# Designing an antibody against a Holliday junction resolvase

The target is a Holliday junction resolvase from a marine sediment metagenome: MVNSNQKGKRGEREVAALLREYGFEARRGQQFAGGGDSPDIVHNIPGYHIEVKYTEKFQLWPAMDQANHDKKWKPDVPLVFHRKSRRPWVVVIPAKDFLKIMRELEDGKH

The starting antibody Fv, numbered sequentially along each chain, is: VH: EVQLQQSGTVLARPGTSVKMSCKASGYTFIDYSIHWVKQRPGQGLEWIGSILPYIDYINYKQKFKGKAKLTAVTSASTAYMEVNSLTNEDSAVYYCTRNSIEHPLGYWGQGTLVTVSA VL: DIQMTQTTSSLSASLGDRVTIGCRASQDIDEFLNWYQQKPDGAVRLLIYYADNLFSGVPSRFSGSGSGTHFSLTISNLEQEDIGTYFCHQSLSTKRTFGSGTKLEIK

A model of the two together, with the target as the first chain:
């Protein structure tokens, strides 16, 4: 049975690999650095902070609160990537930020 | 049972093009990228590029931009690579391999031998 | 590009030996290092993924270790079927690179 610390590392590795599948640069954050200086994922998508939760018992609001807290030095959009066994990765994003993205995409169409 | 079946041996003349195929089975084709790898006789493995069919995202090693063209036909679960302006340096075995976040380049085709001779 | 170096191009060993093959990355690639075996007939298979995870169907005498820039593949109790060429591959970058390979022969 994989303990929660090993699932955390596995989750970070998988999300980094997922981002790379879509052409983004990404790697796991370093564990010995603290706070906003050591995000779960170091990536090249500006304006987003990524929190990773590979767990069988997902707690949505604690995860979103953690994502918001860990970005305290930047106006980044908090993203929570979540997976449990035998399910694909999903992303939780604040509704206002998602709608801002959708508005921008629609305004880009002429 | 993930399987990648590649097209057969090609004997080609310099200056022509070859298009080879990689037919996938045993998984949802669009969800995983297909990577292509070149191996010249007696040499190691050289990464050419990849395609993610879901969004047609294609990434090439710089030296293969304009030399190789990657495509995919989702309805046929098949990835293709076309190599143009063939020279002797293009004589190689070309592999396709499926990537996943769980198992990088985890499944390989049997290879396609391309021989370019005057 | 991230360069992957396998300084040993060929290796000769006896049945039952313990063999270690090294791989060095030109920059920190964390755990994004994978090992492949190419059999003499050309067939390629994944052995070890993400530095130290054994792929399904691969004998437990294969193991991987390392992180950052230095990695190794170990084959314990060498068997005849282990003849082939072993490649490391980094998957940190969207542009993948392989080591030059280490050919293993049984004497």
């Amino acid at each position: 049975m994989v303990n929660s610390n090993q699932k955390g590392k596995r989750g970070e590795r998988e999300v980094a690999a997922l981002l790379r599948e879509y052409g983004f640069e990404a790697r796991r954050g370093q564990q010995f650095a603290g706070g906003g200086d050591s995000p779960d994922i170091v990536h090249n998508i500006p304006g987003y902070h990524i929190e990773v939760k590979y767990t069988e018992k997902f707690q949505l609001w604690p995860a979103m609160d953690q994502a918001n807290h860990d970005k305290k030095w930047k106006p980044d959009v908090p993203l929570v990537f979540h997976r449990k066994s035998r399910r694909p990765w999903v992303v939780v994003i604040p509704a206002k930020d998602f709608l801002k993205i959708m508005r921008e995409l629609e305004d880009g169409k002429h | 049972e993930v399987q990648l079946q590649q097209s057969g041996t090609v004997l080609a003349r310099p200056g022509t093009s070859v298009k080879m195929s990689c037919k996938a089975s045993g998984y949802t084709f669009i969800d995983y990228s297909i990577h292509w790898v070149k191996q010249r006789p007696g040499q190691g493995l050289e990464w050419i590029g990849s395609i993610l069919p879901y969004i047609d995202y294609i990434n090439y090693k710089q030296k293969f931009k304009g030399k190789a063209k990657l495509t995919a036909v989702t309805s046929a679960s098949t990835a293709y690579m076309e190599v143009n302006s063939l020279t002797n340096e293009d004589s190689a075995v070309y592999y396709c391999t499926r990537n996943s976040i769980e198992h990088p380049l985890g499944y390989w085709g049997q290879g396609t031998l391309v021989t370019v001779s005057a | 590009d991230i360069q992957m170096t396998q300084t040993t191009s060929s290796l000769s060993a006896s049945l039952g030996d313990r063999v270690t093959i090294g791989c060095r990355a030109s920059q920190d690639i964390d755990e994004f290092l994978n090992w492949y075996q190419q059999k003499p007939d050309g067939a390629v298979r994944l052995l070890i993924y993400y530095a130290d995870n054994l792929f399904s169907g691969v004998p437990s005498r294969f193991s991987g270790s390392g992180s950052g820039t230095h990695f190794s593949l170990t084959i314990s109790n060498l068997e005849q079927e282990d003849i082939g060429t072993y490649f490391c591959h980094q998957s940190l970058s969207t542009k993948r690179t392989f080591g030059s390979g280490t050919k293993l022969e049984i004497k």

All structures and binding effects described here are predictions, and none has been measured.

## CDR-H2 and the light-chain loops

Problem: What happens with threonine in place of heavy-chain Tyr57, aspartate in place of heavy-chain Ser100 and phenylalanine in place of light-chain Leu92?

Solution: This step ranks lower than the template, the best design so far, and is discarded. In the template, Tyr57 rests against target Tyr22 and Gly23, Ser100 grazes target Glu21, and Leu92 makes a backbone hydrogen bond to target Arg20. Aspartate might repel Glu21, but the variant has no reliable pose, and no single edit can be blamed.

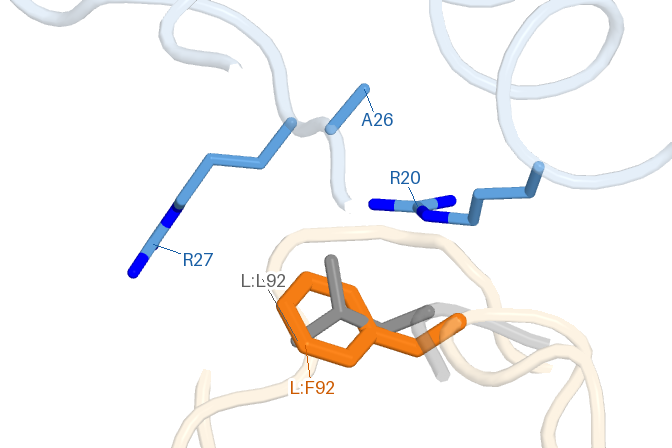
Phenylalanine (orange) is shown in place of light-chain Leu92 (gray), with target Arg20, Ala26 and Arg27 (blue). Dashes in these pictures mark polar contacts in a single prediction; a bond that most other predictions lack is treated as absent in the text.

Problem: How does the design fare with phenylalanine in place of light-chain Tyr50 and arginine in place of light-chain Ser91?

Solution: Predicted binding is greatly reduced, so the template stays. Tyr50 lies against target Arg13, and Ser91 forms a backbone hydrogen bond to target Arg20. The new contacts are uncertain, but a long, positive side chain may fit poorly beside these arginines.

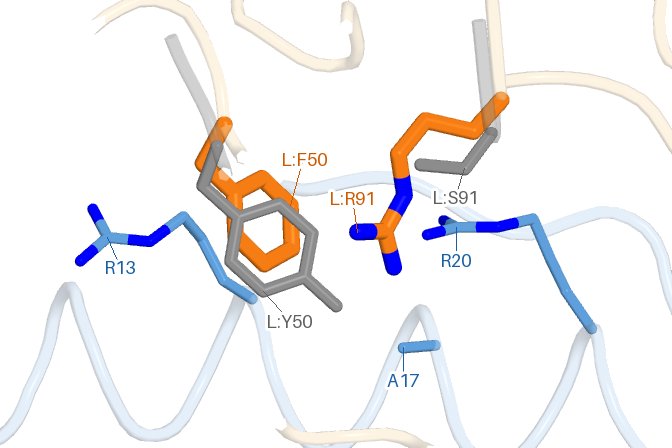
The edits at light-chain Tyr50 and Ser91 appear with target Arg13, Ala17 and Arg20.

Problem: What about glycine in place of heavy-chain Tyr57, with phenylalanine in place of both light-chain Asn53 and Ser93?

Solution: The variant ranks far lower and is dropped. Glycine removes the ring covering target Tyr22 and Gly23, while the phenylalanines replace polar residues that skim target Arg13, Arg20 and Glu25. Either change could hurt, and no dependable structure distinguishes them.

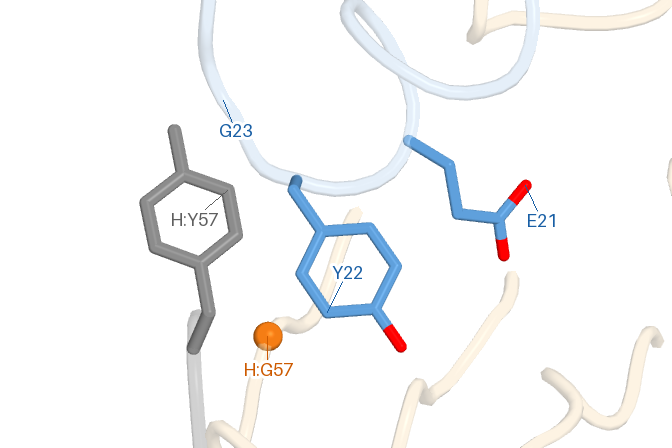
Glycine replaces heavy-chain Tyr57 beside target Glu21, Tyr22 and Gly23.

## CDR-H3 and CDR-H1

Problem: What does glutamine in place of heavy-chain Ile101 do?

Solution: It sharply reduces predicted binding, so isoleucine stays. Ile101 in CDR-H3 nestles against Ala17 and Leu18 on the target helix. The variant cannot be placed with confidence, but a polar amide probably suits this nonpolar patch poorly.

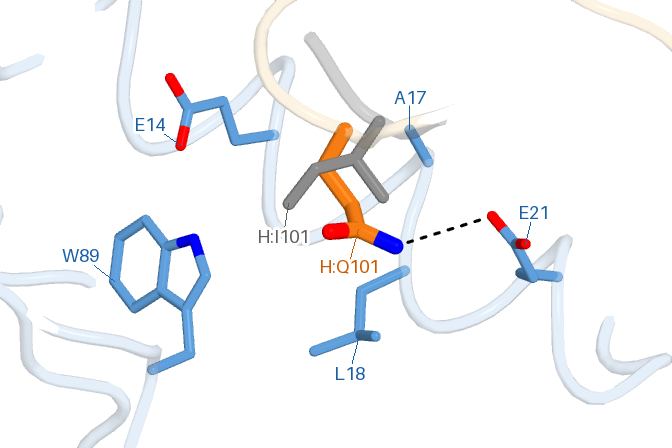
Glutamine replaces heavy-chain Ile101, with target Ala17, Leu18 and Trp89 shown.

Problem: How does tyrosine in place of heavy-chain Ser33 compare?

Solution: It ranks far lower and is set aside. Ser33 in CDR-H1 hydrogen-bonds to target Glu21. Tyrosine also has a hydroxyl, but its ring may be too large here; its contacts remain unresolved.

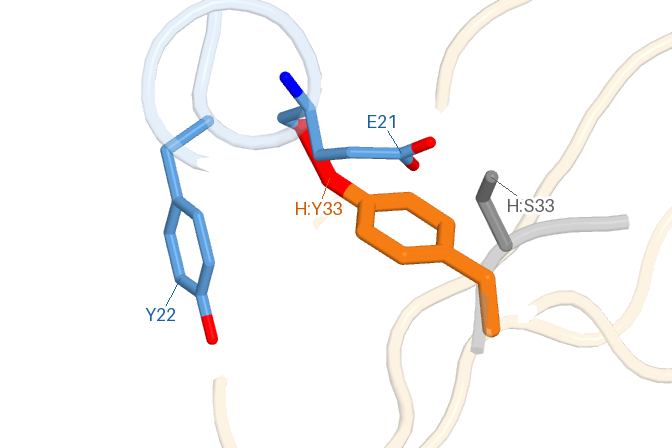
Tyrosine replaces heavy-chain Ser33 near target Glu21 and Tyr22.

Problem: What follows from lysine in place of heavy-chain Ile30?

Solution: Predicted binding is improved, and this becomes the template. Neither residue at this CDR-H1 position touches the target consistently. Light-chain Glu31 gains contact with target Lys9, but that distant change does not clearly explain the result.

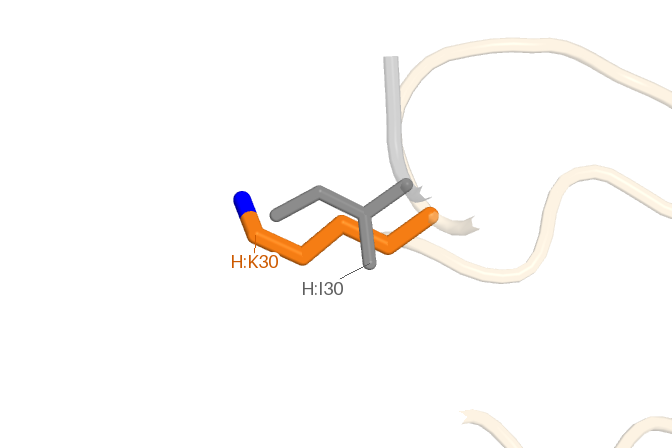
Lysine replaces heavy-chain Ile30, with no target residue close enough to draw.

## Around the target helix

Problem: In the light chain, what comes of glycine in place of Phe32, leucine in place of Tyr50 and asparagine in place of Leu92?

Solution: This step ranks higher, and all three edits carry forward. Phe32's packing against target Arg13 and Arg20 disappears, as does Tyr50's against Arg13. Asn92 only brushes target Arg20 and Ala26, without the earlier backbone hydrogen bond, and light-chain Glu31 leaves target Lys9. These losses do not explain the gain.

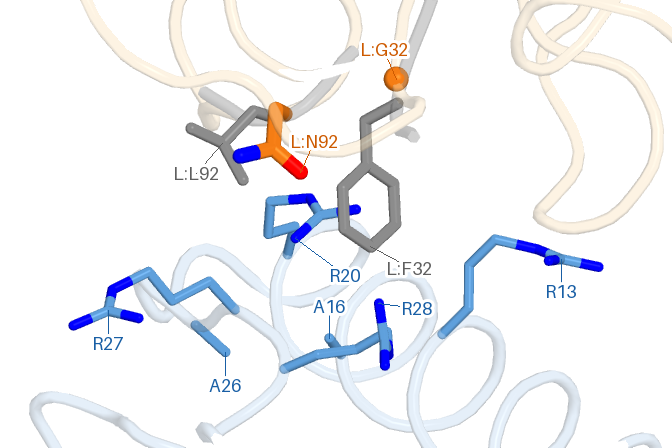
The edits at light-chain Phe32 and Leu92 appear with target Arg13, Arg20 and Ala26.

Problem: Where does tryptophan in place of heavy-chain Ile101 rank?

Solution: It ranks lower, leaving the template unchanged. Tryptophan keeps the contacts with target Ala17 and Leu18 and also reaches target Glu14, Arg83 and Trp89. More contact is not necessarily better: together with the glutamine result, this suggests a preference for a moderately sized nonpolar side chain.

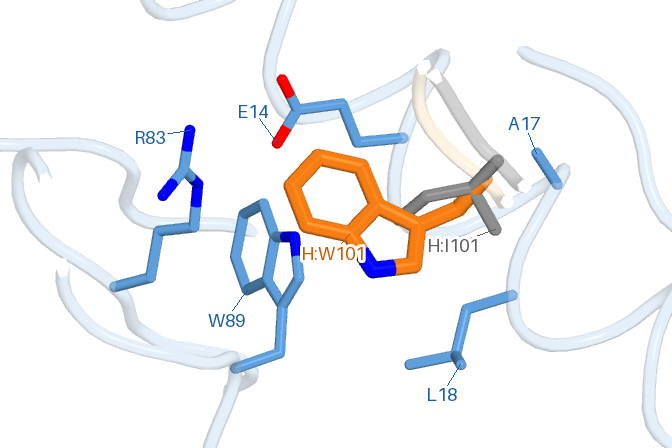
Tryptophan replaces heavy-chain Ile101 among target Glu14, Ala17, Leu18, Arg83 and Trp89.

Problem: What is the effect of leucine in place of light-chain Asn92?

Solution: Predicted binding is reduced, so asparagine remains. Leucine restores the backbone hydrogen bond to target Arg20, but nearby light-chain Thr94 loses packing and a hydrogen bond with target Glu25. Asparagine may help indirectly, by letting CDR-L3 settle against that target loop.

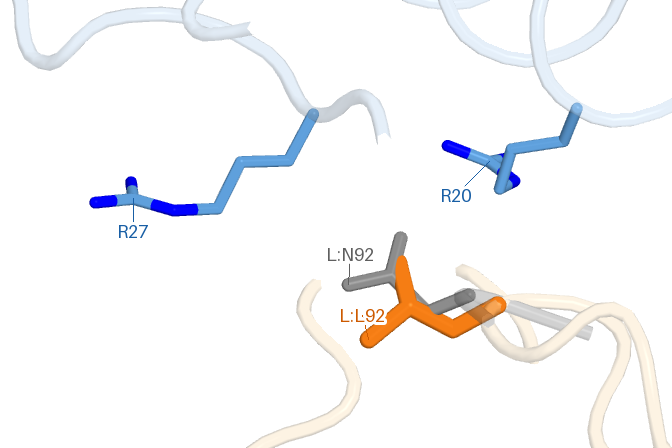
Leucine replaces light-chain Asn92 beside target Arg20 and Arg27.

Problem: What happens with tyrosine in place of heavy-chain Ser33, aspartate in place of light-chain Leu50 and asparagine in place of light-chain Ser93?

Solution: The combination ranks far lower and is discarded. In the template, Ser33 bonds to target Glu21, Leu50 has no lasting contact, and Ser93 skims target Arg20 and Glu25. No trustworthy pose emerges. Tyrosine is a likely contributor, given its earlier effect alone.

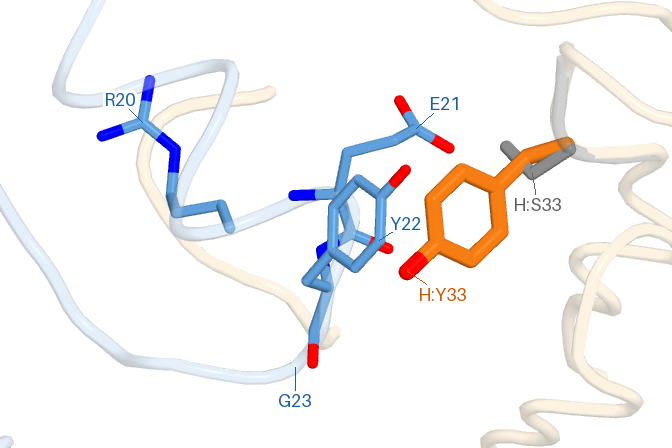
Tyrosine replaces heavy-chain Ser33, overlaid on the earlier design's pose near target Glu21 and Tyr22.

Problem: How does isoleucine in place of heavy-chain Ser33 fare?

Solution: Predicted binding is greatly reduced, and serine stays. Isoleucine touches target Glu21, but its side chain cannot hydrogen-bond. Light-chain Thr94 also loses contacts with target Arg20 and Glu25. Both replacements of Ser33 suggest a need for a small hydrogen-bond donor.

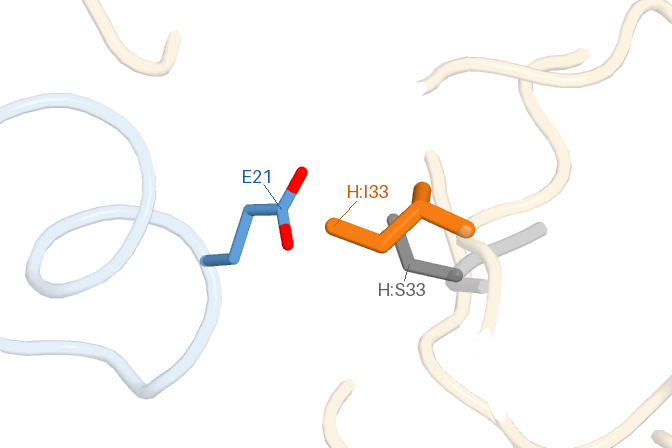
Isoleucine replaces heavy-chain Ser33 next to target Glu21.

## The target's arginines and adjoining loop

Problem: In the light chain, what results from glutamate in place of Asp30, arginine in place of Glu31 and asparagine in place of Thr94?

Solution: This step ranks far lower and is dropped. Glu30 keeps its charge yet loses the salt bridge to target Arg28. Arg31 turns a salt bridge with target Arg13 into a meeting of positive charges. Asn94 lacks threonine's hydrogen bonds to target Glu25 and only grazes target Arg20, Gly23 and Phe24. Each loss plausibly contributes.

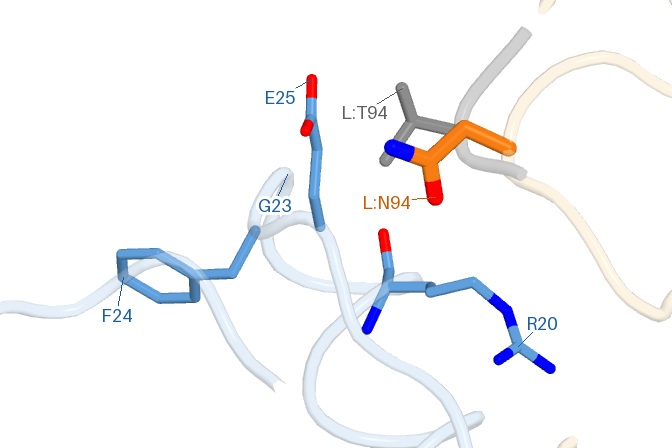
Asparagine replaces light-chain Thr94 near target Arg20, Gly23, Phe24 and Glu25.

Problem: What about isoleucine in place of heavy-chain Leu52, serine in place of light-chain Asn92 and threonine in place of light-chain Ser93?

Solution: Predicted binding is sharply reduced, so the template stands. Leu52 presses against target Tyr22, while Asn92 and Ser93 lightly touch target Arg20. Side-chain shape may matter even in such conservative edits, but without a credible pose the cause is unclear.

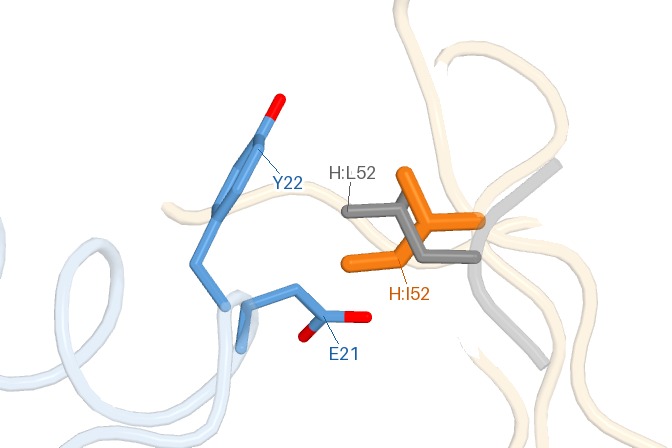
Isoleucine replaces heavy-chain Leu52 beside target Glu21 and Tyr22.

Problem: What do glutamate in place of light-chain Gly32 and tyrosine in place of light-chain Leu50 do?

Solution: The pair ranks higher and enters the template. Neither old residue makes steady target contact, whereas Glu32 forms a salt bridge with target Arg20 and Tyr50 again lies against target Arg13. Carboxylates and aromatic rings both suit arginine, so either or both may help.

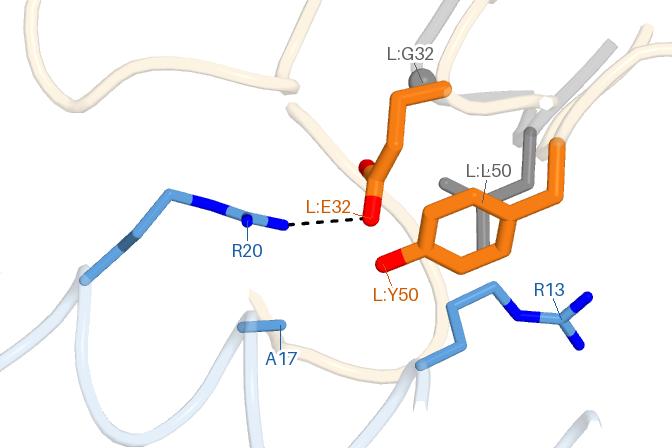
The edits at light-chain Gly32 and Leu50 appear with target Arg13, Ala17 and Arg20.

Problem: What follows from leucine in place of heavy-chain Ile55, asparagine in place of heavy-chain Ser100 and serine in place of light-chain Thr94?

Solution: The variant ranks lower and is not kept. Leu55 still meets target Tyr22, but Asn100 loses a faint contact with target Glu21. Ser94 gives up threonine's hold on target Gly23 and Glu25, a plausible cost. Elsewhere, light-chain Glu32 gains contact with target Arg13, and heavy-chain Glu102 pairs with target Arg83 but approaches the like-charged target Glu14.

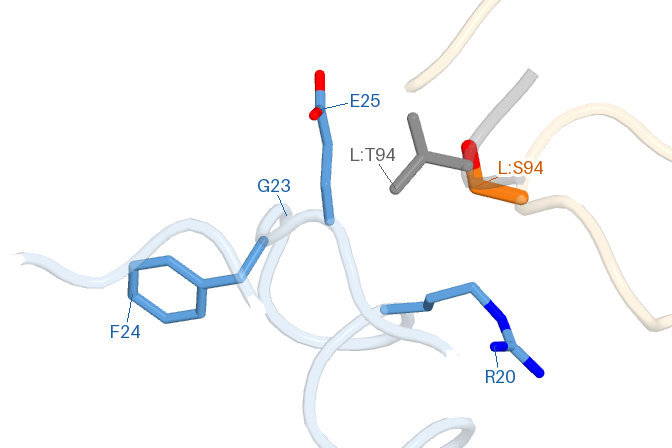
Serine replaces light-chain Thr94 near target Arg20, Gly23, Phe24 and Glu25.

## The whole interface

The best design carries heavy-chain Lys30 and light-chain Glu32 and Asn92, and ranks far higher than the start: VH: EVQLQQSGTVLARPGTSVKMSCKASGYTFKDYSIHWVKQRPGQGLEWIGSILPYIDYINYKQKFKGKAKLTAVTSASTAYMEVNSLTNEDSAVYYCTRNSIEHPLGYWGQGTLVTVSA VL: DIQMTQTTSSLSASLGDRVTIGCRASQDIDEELNWYQQKPDGAVRLLIYYADNLFSGVPSRFSGSGSGTHFSLTISNLEQEDIGTYFCHQSNSTKRTFGSGTKLEIK

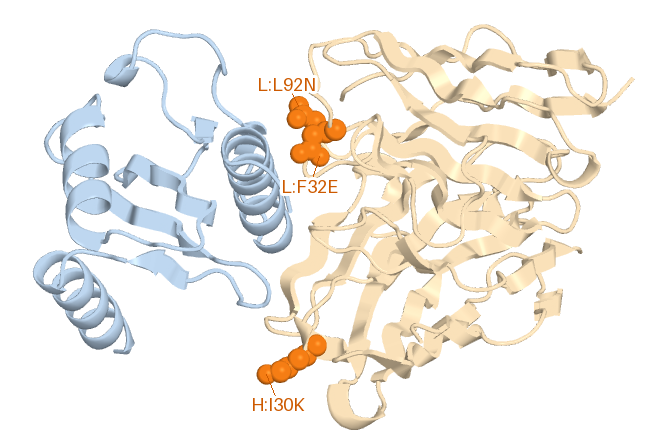
The final complex shows the target in pale blue, the binder in pale orange and side chains that differ from the start as orange spheres.

In the heavy chain, the predictions favor small Ser33 hydrogen-bonding to target Glu21 alongside Asn99, and nonpolar Ile101 against target Ala17 and Leu18. Heavy-chain Leu52, Tyr54, Ile55 and Tyr57 supply aliphatic and aromatic packing around target Tyr22.

In the light chain, they favor acidic Asp30, Glu31 and Glu32, which pair with target Arg28, Lys9 and Arg20 respectively in the confidently modelled final interface. Light-chain Tyr50 offers a ring to target Arg13, Ser91 makes a backbone hydrogen bond to target Arg20, and Thr94, apparently helped by Asn92, hydrogen-bonds to target Glu25.

The predictions disfavor larger residues at heavy-chain position 33 and polar or oversized ones at heavy-chain position 101. Less certainly, since these edits come in groups, they also disfavor replacing light-chain Thr94 or putting positive charge beside the target's arginines.